Antibody edits against an FeS cluster biogenesis domain-containing protein

The binder covers a surface of this FeS cluster biogenesis domain-containing protein where two helical stretches, a loop and a short strand present hydrophobic side chains among acidic ones. All structures here are predicted, and each binding outcome is computed from them rather than measured.

Target sequence: MKYLIDAIMDIAKENPDGFTIELSTLLKVEKGFSIAYKETQNCFGVDGLEIVIEHAKRHGNVVGGWLNEDNNLFYFDSVKILEDEREAIRLGIENEQIAIFDLTNLRLIKL

Starting antibody Fv: VH: QITLKESGPTLVKPTQTLTLTCTVSGFSYRYYTDNWIRQPPGKALEWLGVIDWMDNKAYNAAFMSRLTITKDNSKNQVVLTMNNMDPVDTATYYCARIEYDEDVKKKGYWGQGTLVTVSS VL: DIQMTQSPSSLSASVGDRVTITCKASQDIQKKLAWYQQKPGKAPKLLIYDASNRETGVPDRFSGSGYGTDFTFTISSLQPEDIATYFCQQTFKGRSTFGQGTKLEIK

Structure prediction before any mutation:
């Protein structure tokens, strides 16, 4: 947990606009659709990241980070990566997200 | 093994802006949160907000319209700014740092507190 | 915001007694609950974090338990120096709320 938190916080500092990484490798996920799980909404800081990492290990094994421009907070998310846009949209709605992210084309899909 | 000290004590008039400075001394771990908490006389602790080592900030919803927390790293200071003060804001204000050591164990450090009085 | 309801508001006990204080969260906060001790005229001191972990140097007569919404703080054998007000604090997802406090007095 300690080394994983440290590594992800360093990635967050180097990527203030956002990131998506696979936990086993800490490499960027560059393709597919990223859908955040509702259970990790509004997580920030070390306490928030710990919740996100534990959730991700039991689910998609992928962690994202993003800056909410409305309140200037950097949030962490447990995410699922899907290849199919239609299924990604459905999962985003199921997880009560206002948007999902297309990593392949670098575009936000509002729901 | 750090120490925190709030500026003050402070007397402000209603509608004025409060600025409190928390000076952090000593060696600290890399990961921490700096919190502002207040305690009105005879009442419970009230969390105001937090800033972490990445400048992530969160505020108590009741105060977020008039509250700002910033850091001045050149002086090792954490600054609270609270606009439009009212007599009900009279309280002892504390800064507190929660550190996360090498084993992700938490260590808490609190300043001694500073009295802020809001009166005509 | 997450509300923390702390019980009892005050408590009187004898030296050597087991003391139990509870906090209930308005929603699931997992293990993200801390316990603080505040002696009169002093800043609060962190005793327990993440529901059950004692901070370094805290005597083992202080313990905590719980997960989700219901949390318990116990002093196994009350000592004279334990006169204080005790607060719970949730730290779920990086935000915080304190309970109302429990004033502990010695008979």

H: and L: mark the binder's heavy and light chains, each numbered sequentially. Residues without a prefix belong to the target. Each candidate is made from, and compared with, the parent sequence, meaning the best design so far.

1. Would you keep the H:K106E candidate or drop it? Drop it; predicted binding suffers. H:Lys106 in CDR-H3 forms a salt bridge with Asp47. Glutamate would put like charges together, a plausible cause, but the candidate cannot be placed on the target reliably enough to read its contacts.

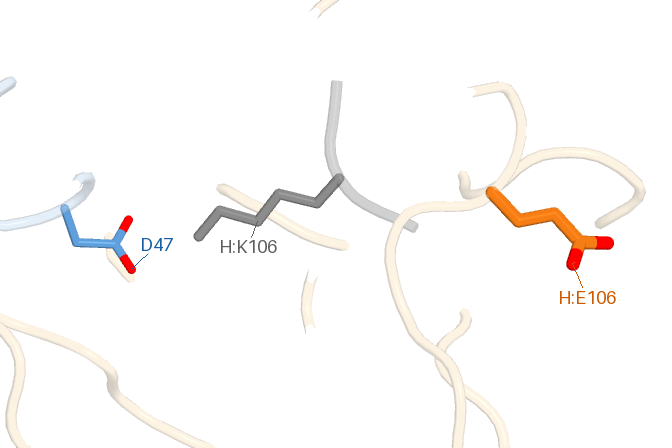
H:K106E beside Asp47, with the candidate laid onto the parent's pose (old side chain gray, new one orange, target residues blue). These views use one predicted model apiece and draw its polar contacts as dashes; the description keeps to bonds found in a majority of the models.

2. Would H:N56S with H:V104L hurt how this binder sticks to the target? No, the pair is predicted to help, and it is carried forward. In CDR-H2, H:Asn56 lies against Phe44 and Phe74 and hydrogen-bonds to the Phe74 backbone, whereas serine only grazes Phe74. In CDR-H3, H:Leu104 meets Lys2 and Ile5, as valine does. Elsewhere, H:Tyr31 gains contact with Val46, and H:Arg30 loses its salt bridge to Asp6. The larger leucine may fit the helix better, but this comparison alone cannot separate the edits.

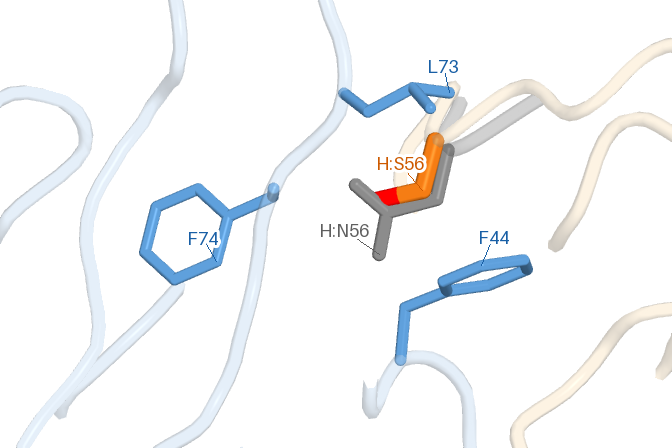
H:N56S beside Phe44, Leu73 and Phe74.

3. Would L:Q30V with L:K93Y count as affinity maturation? No, predicted affinity stays about flat, and the parent sequence stands. Glutamine and valine at L:30 in CDR-L1 both touch Ile51. In CDR-L3, L:Lys93 runs along the loop from Thr40 to Cys43 and hydrogen-bonds to the backbones of Glu39 and Gln41; tyrosine keeps only the Asn42 contact. A new contact between H:Tyr100 and Asp47, or the valine itself, may offset those losses.

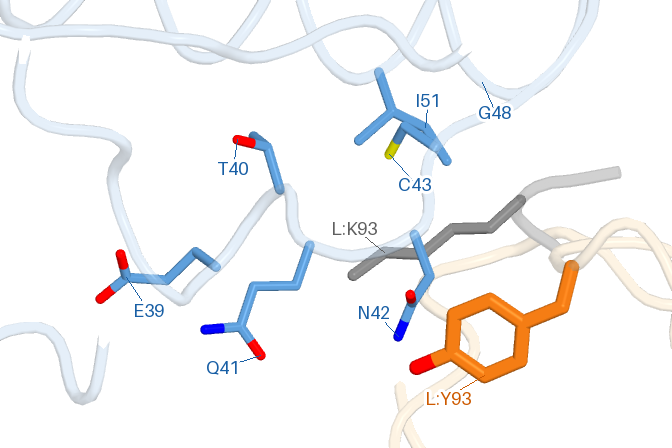
L:K93Y beside the loop from Glu39 to Cys43.

4. Would you keep or drop a candidate carrying H:S56I and H:L104H? Drop it; modelled binding suffers badly. Isoleucine reaches Phe44 and Phe74, where serine makes little contact. Histidine retains leucine's partners, Lys2 and Ile5, and adds a hydrogen bond to the Lys2 backbone. However, H:Tyr31 loses Val46 and L:Lys93 loses Thr40. A polar ring may suit Ile5 poorly, though either edit could be responsible.

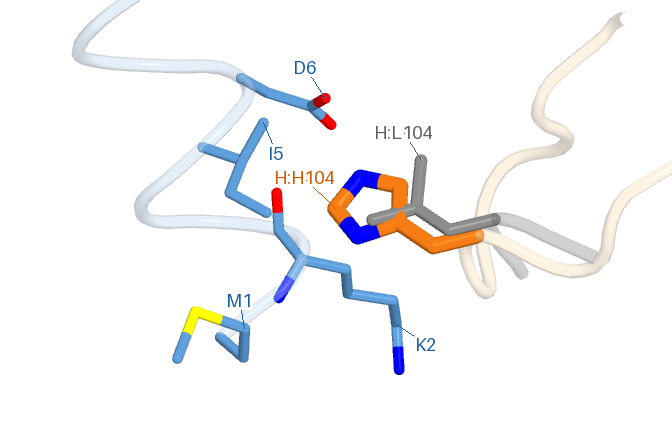
H:L104H beside Met1, Lys2, Ile5 and Asp6.

5. Would H:Y31R with L:Q30I hurt the binder's hold? Yes, it is predicted to hurt. H:Tyr31 in CDR-H1 hydrogen-bonds to Asp6 and rests against Asp6, Met9 and Val46. Arginine forms salt bridges with Asp6 and Asp10 but gives up Met9 and Val46. L:Ile30 preserves the Ile51 contact, and H:Asp103 gains a salt bridge to Lys2. Hydrophobic coverage may be worth more here than extra charge pairs, although the light-chain edit could also contribute.

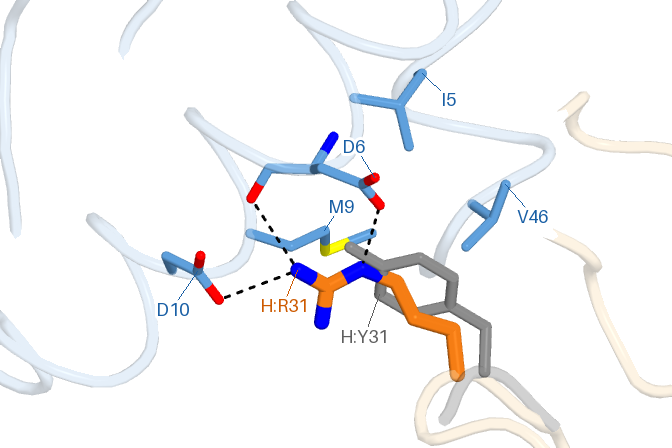
H:Y31R among Ile5, Asp6, Met9, Asp10 and Val46.

6. Would H:S56N be considered an affinity-maturing edit? Yes, predicted affinity rises sharply, making this the parent sequence. Where serine just brushes Phe74, asparagine restores the hydrogen bond to its backbone and nestles against Phe44 and Leu73. Its amide probably has the reach that serine lacks. The design now differs from the start only by H:V104L, so leucine accounts for the net predicted gain.

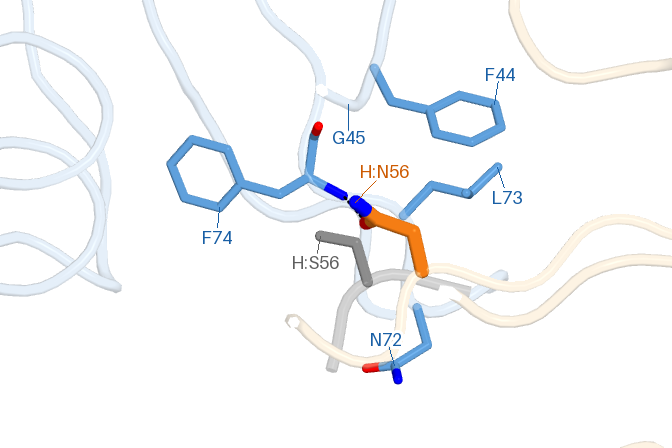
H:S56N beside Phe44, Leu73 and Phe74.

7. Would you keep the L:K32F candidate or drop it? Keep it; predicted binding improves, and the edit joins the parent sequence. L:Lys32 in CDR-L1 contacts Asp47 and Ile51 and forms salt bridges with Asp47 and Glu50. Phenylalanine surrenders both bridges but still lies against Asp47 and Ile51. A ring may cover Ile51 better while avoiding the cost of stripping water from a charge.

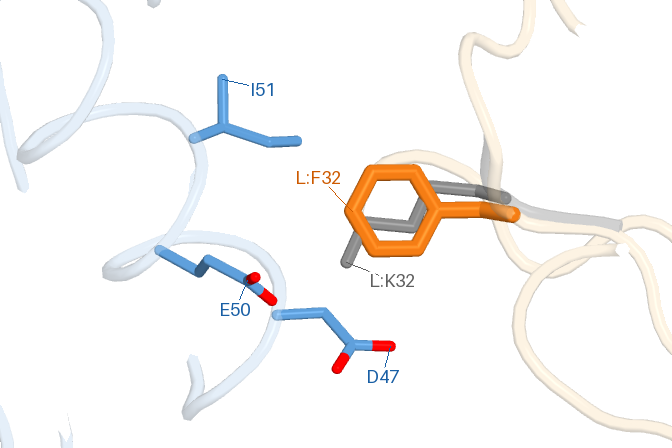
L:K32F beside Asp47, Glu50 and Ile51.

8. Would H:D55N with H:A58M hurt how the binder sticks? Yes, weaker binding is expected. Both edits sit in CDR-H2. Aspartate and asparagine at H:55 each scarcely reach Asn72. H:Ala58 only skims Phe44, while methionine presses against Phe44 and Leu73. The added contacts do not explain the decline, and neither edit is tested alone.

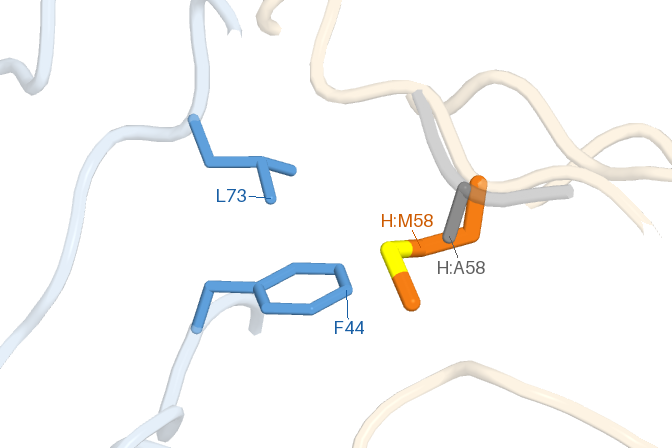
H:A58M beside Phe44 and Leu73.

9. Would H:D55T with L:F32L mature affinity? No, computed affinity erodes severely. The binder adopts a different pose: H:55 leaves the edge of Asn72 to hydrogen-bond with Lys28, and L:32 trades Asp47 and Ile51 for Asn105 and Arg107. These contacts reflect the relocation and cannot show which edit unsettles the earlier fit.

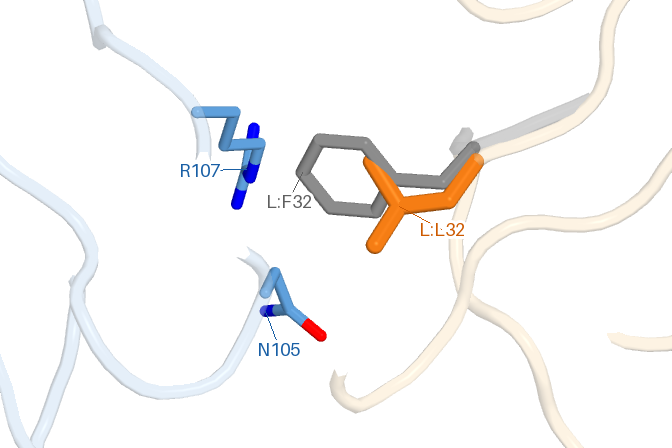
L:F32L beside Asn105 and Arg107, with the parent binder laid onto the candidate's pose.

10. Would you keep or drop H:D52Y? Drop it; predicted binding falls steeply. H:Asp52 in CDR-H2 sits at the fringe of Phe44 and Gly45, and tyrosine makes fuller contact with both. The ring may crowd this loop, or aspartate may help shape CDR-H2, but the contacts leave the cause open.

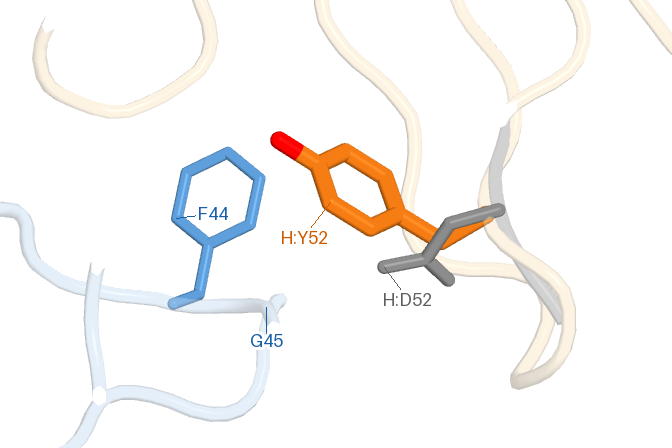
H:D52Y beside Phe44 and Gly45.

11. Would H:K57F hurt the binder's grip? Yes, it is predicted to weaken it. H:Lys57 in CDR-H2 hardly meets Leu73, whereas phenylalanine settles against it. That hydrophobic pairing looks reasonable, so the contacts offer no clear explanation.

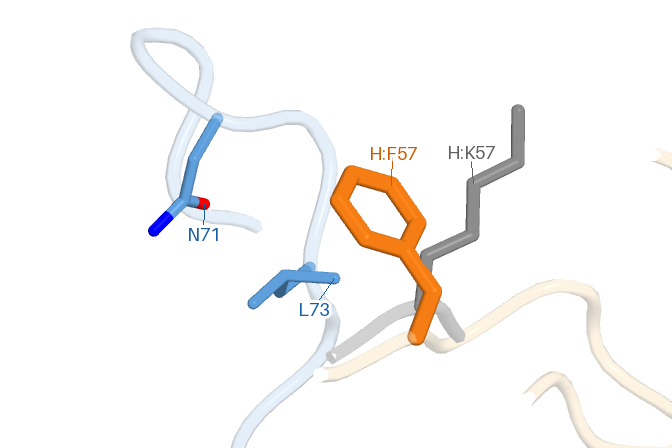
H:K57F beside Asn71 and Leu73.

12. Would H:N56I be an affinity-maturing edit? No, it greatly erodes predicted affinity. Isoleucine touches Phe44, Leu73 and Phe74, but its side chain cannot reproduce asparagine's hydrogen bond to the Phe74 backbone. H:Met54 also loses contact with Phe74. Despite its hydrophobic side chains, this strand seems to need a polar partner for its backbone.

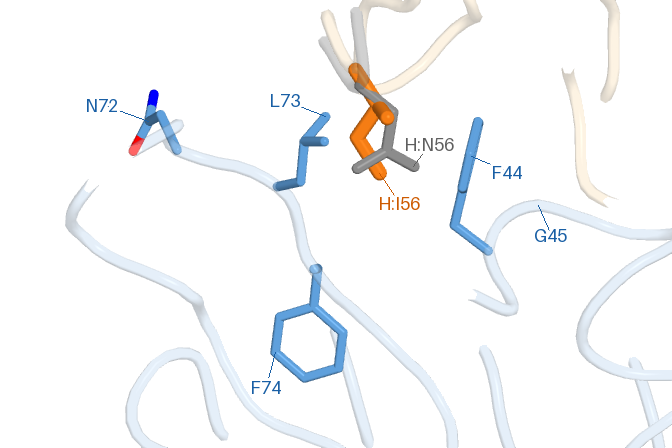
H:N56I beside Phe44, Leu73 and Phe74.

13. Would you keep the L:G94Y candidate or drop it? Drop it; binding is expected to suffer greatly. L:Gly94 in CDR-L3 makes only glancing contact with Phe44. Tyrosine leans on that ring, but H:Asn56 loses it, and the hydrogen bonds from H:Glu102 to Lys2 and from L:Lys93 to Glu39 disappear. Glycine's small size or flexibility probably lets the surrounding loops seat properly.

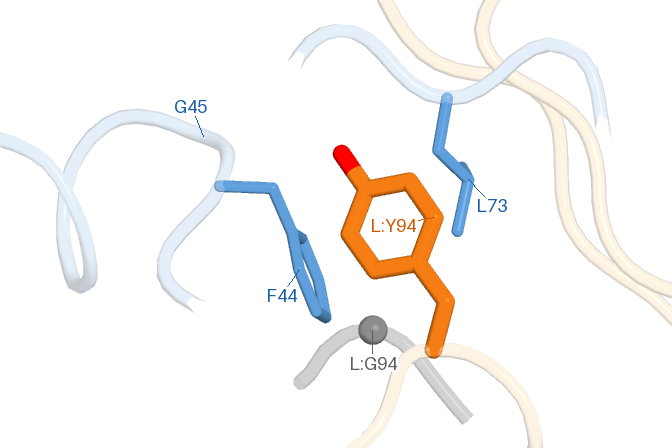
L:G94Y beside Phe44, Gly45 and Leu73, with the parent binder laid onto the candidate's pose.

14. Would H:N56M with H:Y100M hurt binding? Yes, the predicted loss is large. H:Met56 contacts Phe44 and Phe74 without asparagine's hydrogen bond. In CDR-H3, H:Tyr100 covers Val46 and Asp47 and hydrogen-bonds to Asp47, while methionine retains only Val46. Nearby packing shows both gains and losses. Removing two hydrogen bonds is a likely cause, though each edit's share is unknown.

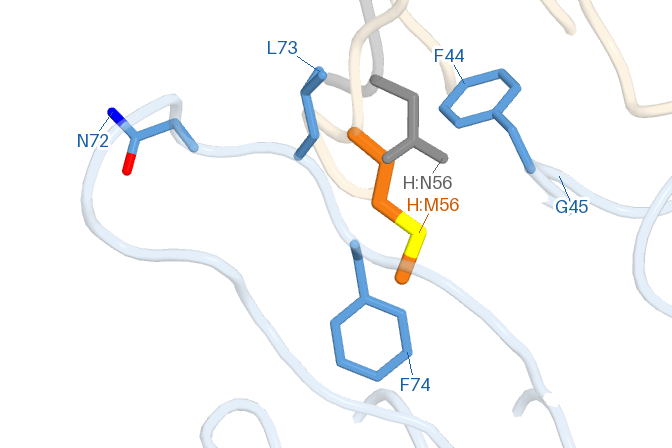
H:N56M beside Phe44, Leu73 and Phe74.

15. Would H:N56V count as affinity maturation? No, modelled affinity drops sharply. Valine keeps asparagine's contacts with Phe44 and Leu73 but lacks the bond to the Phe74 backbone, and H:Met54 again loses Phe74. Since valine is close to asparagine in size, the missing amide is a likelier cause than excess bulk.

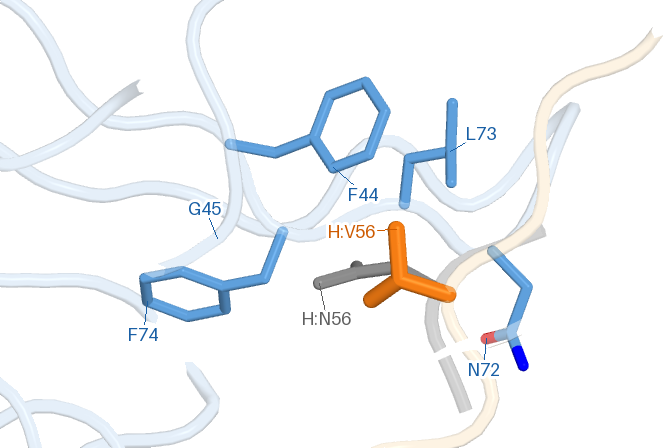
H:N56V beside Phe44, Leu73 and Phe74.

The best design overall is candidate 7. It carries H:V104L and L:K32F, has a confidently modelled interface, and is predicted to bind far better than the start.

Final sequence: VH: QITLKESGPTLVKPTQTLTLTCTVSGFSYRYYTDNWIRQPPGKALEWLGVIDWMDNKAYNAAFMSRLTITKDNSKNQVVLTMNNMDPVDTATYYCARIEYDEDLKKKGYWGQGTLVTVSS VL: DIQMTQSPSSLSASVGDRVTITCKASQDIQKFLAWYQQKPGKAPKLLIYDASNRETGVPDRFSGSGYGTDFTFTISSLQPEDIATYFCQQTFKGRSTFGQGTKLEIK

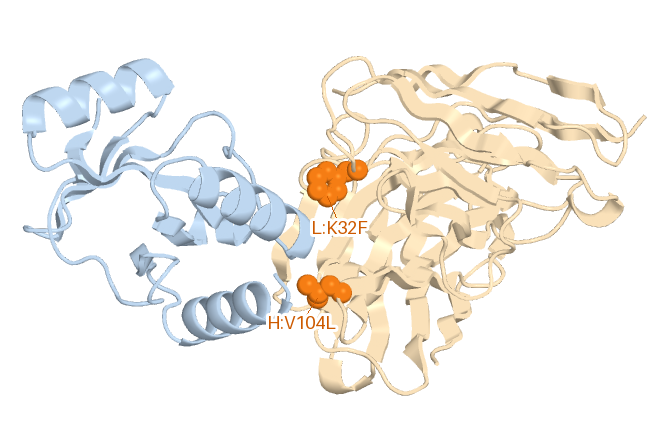
The whole final complex, with the target pale blue, the binder pale orange and the side chains that differ from the start as orange spheres.

The predictions favor hydrophobic coverage of the target's helices, supported by well-placed polar contacts. The clearest preference is for asparagine at H:56, bonded to the Phe74 backbone; serine, isoleucine and valine all fare much worse. Leucine is favored at H:104 against Lys2 and Ile5, phenylalanine at L:32 against Asp47 and Ile51, and lysine over glutamate at H:106 opposite Asp47. Tyrosines at H:31 and H:100 each combine packing with a hydrogen bond to an aspartate and appear worth retaining, though that evidence comes from paired edits. The predictions disfavor aromatic bulk at H:52, H:57 and L:94, around Phe44 and Leu73, even where it adds contact.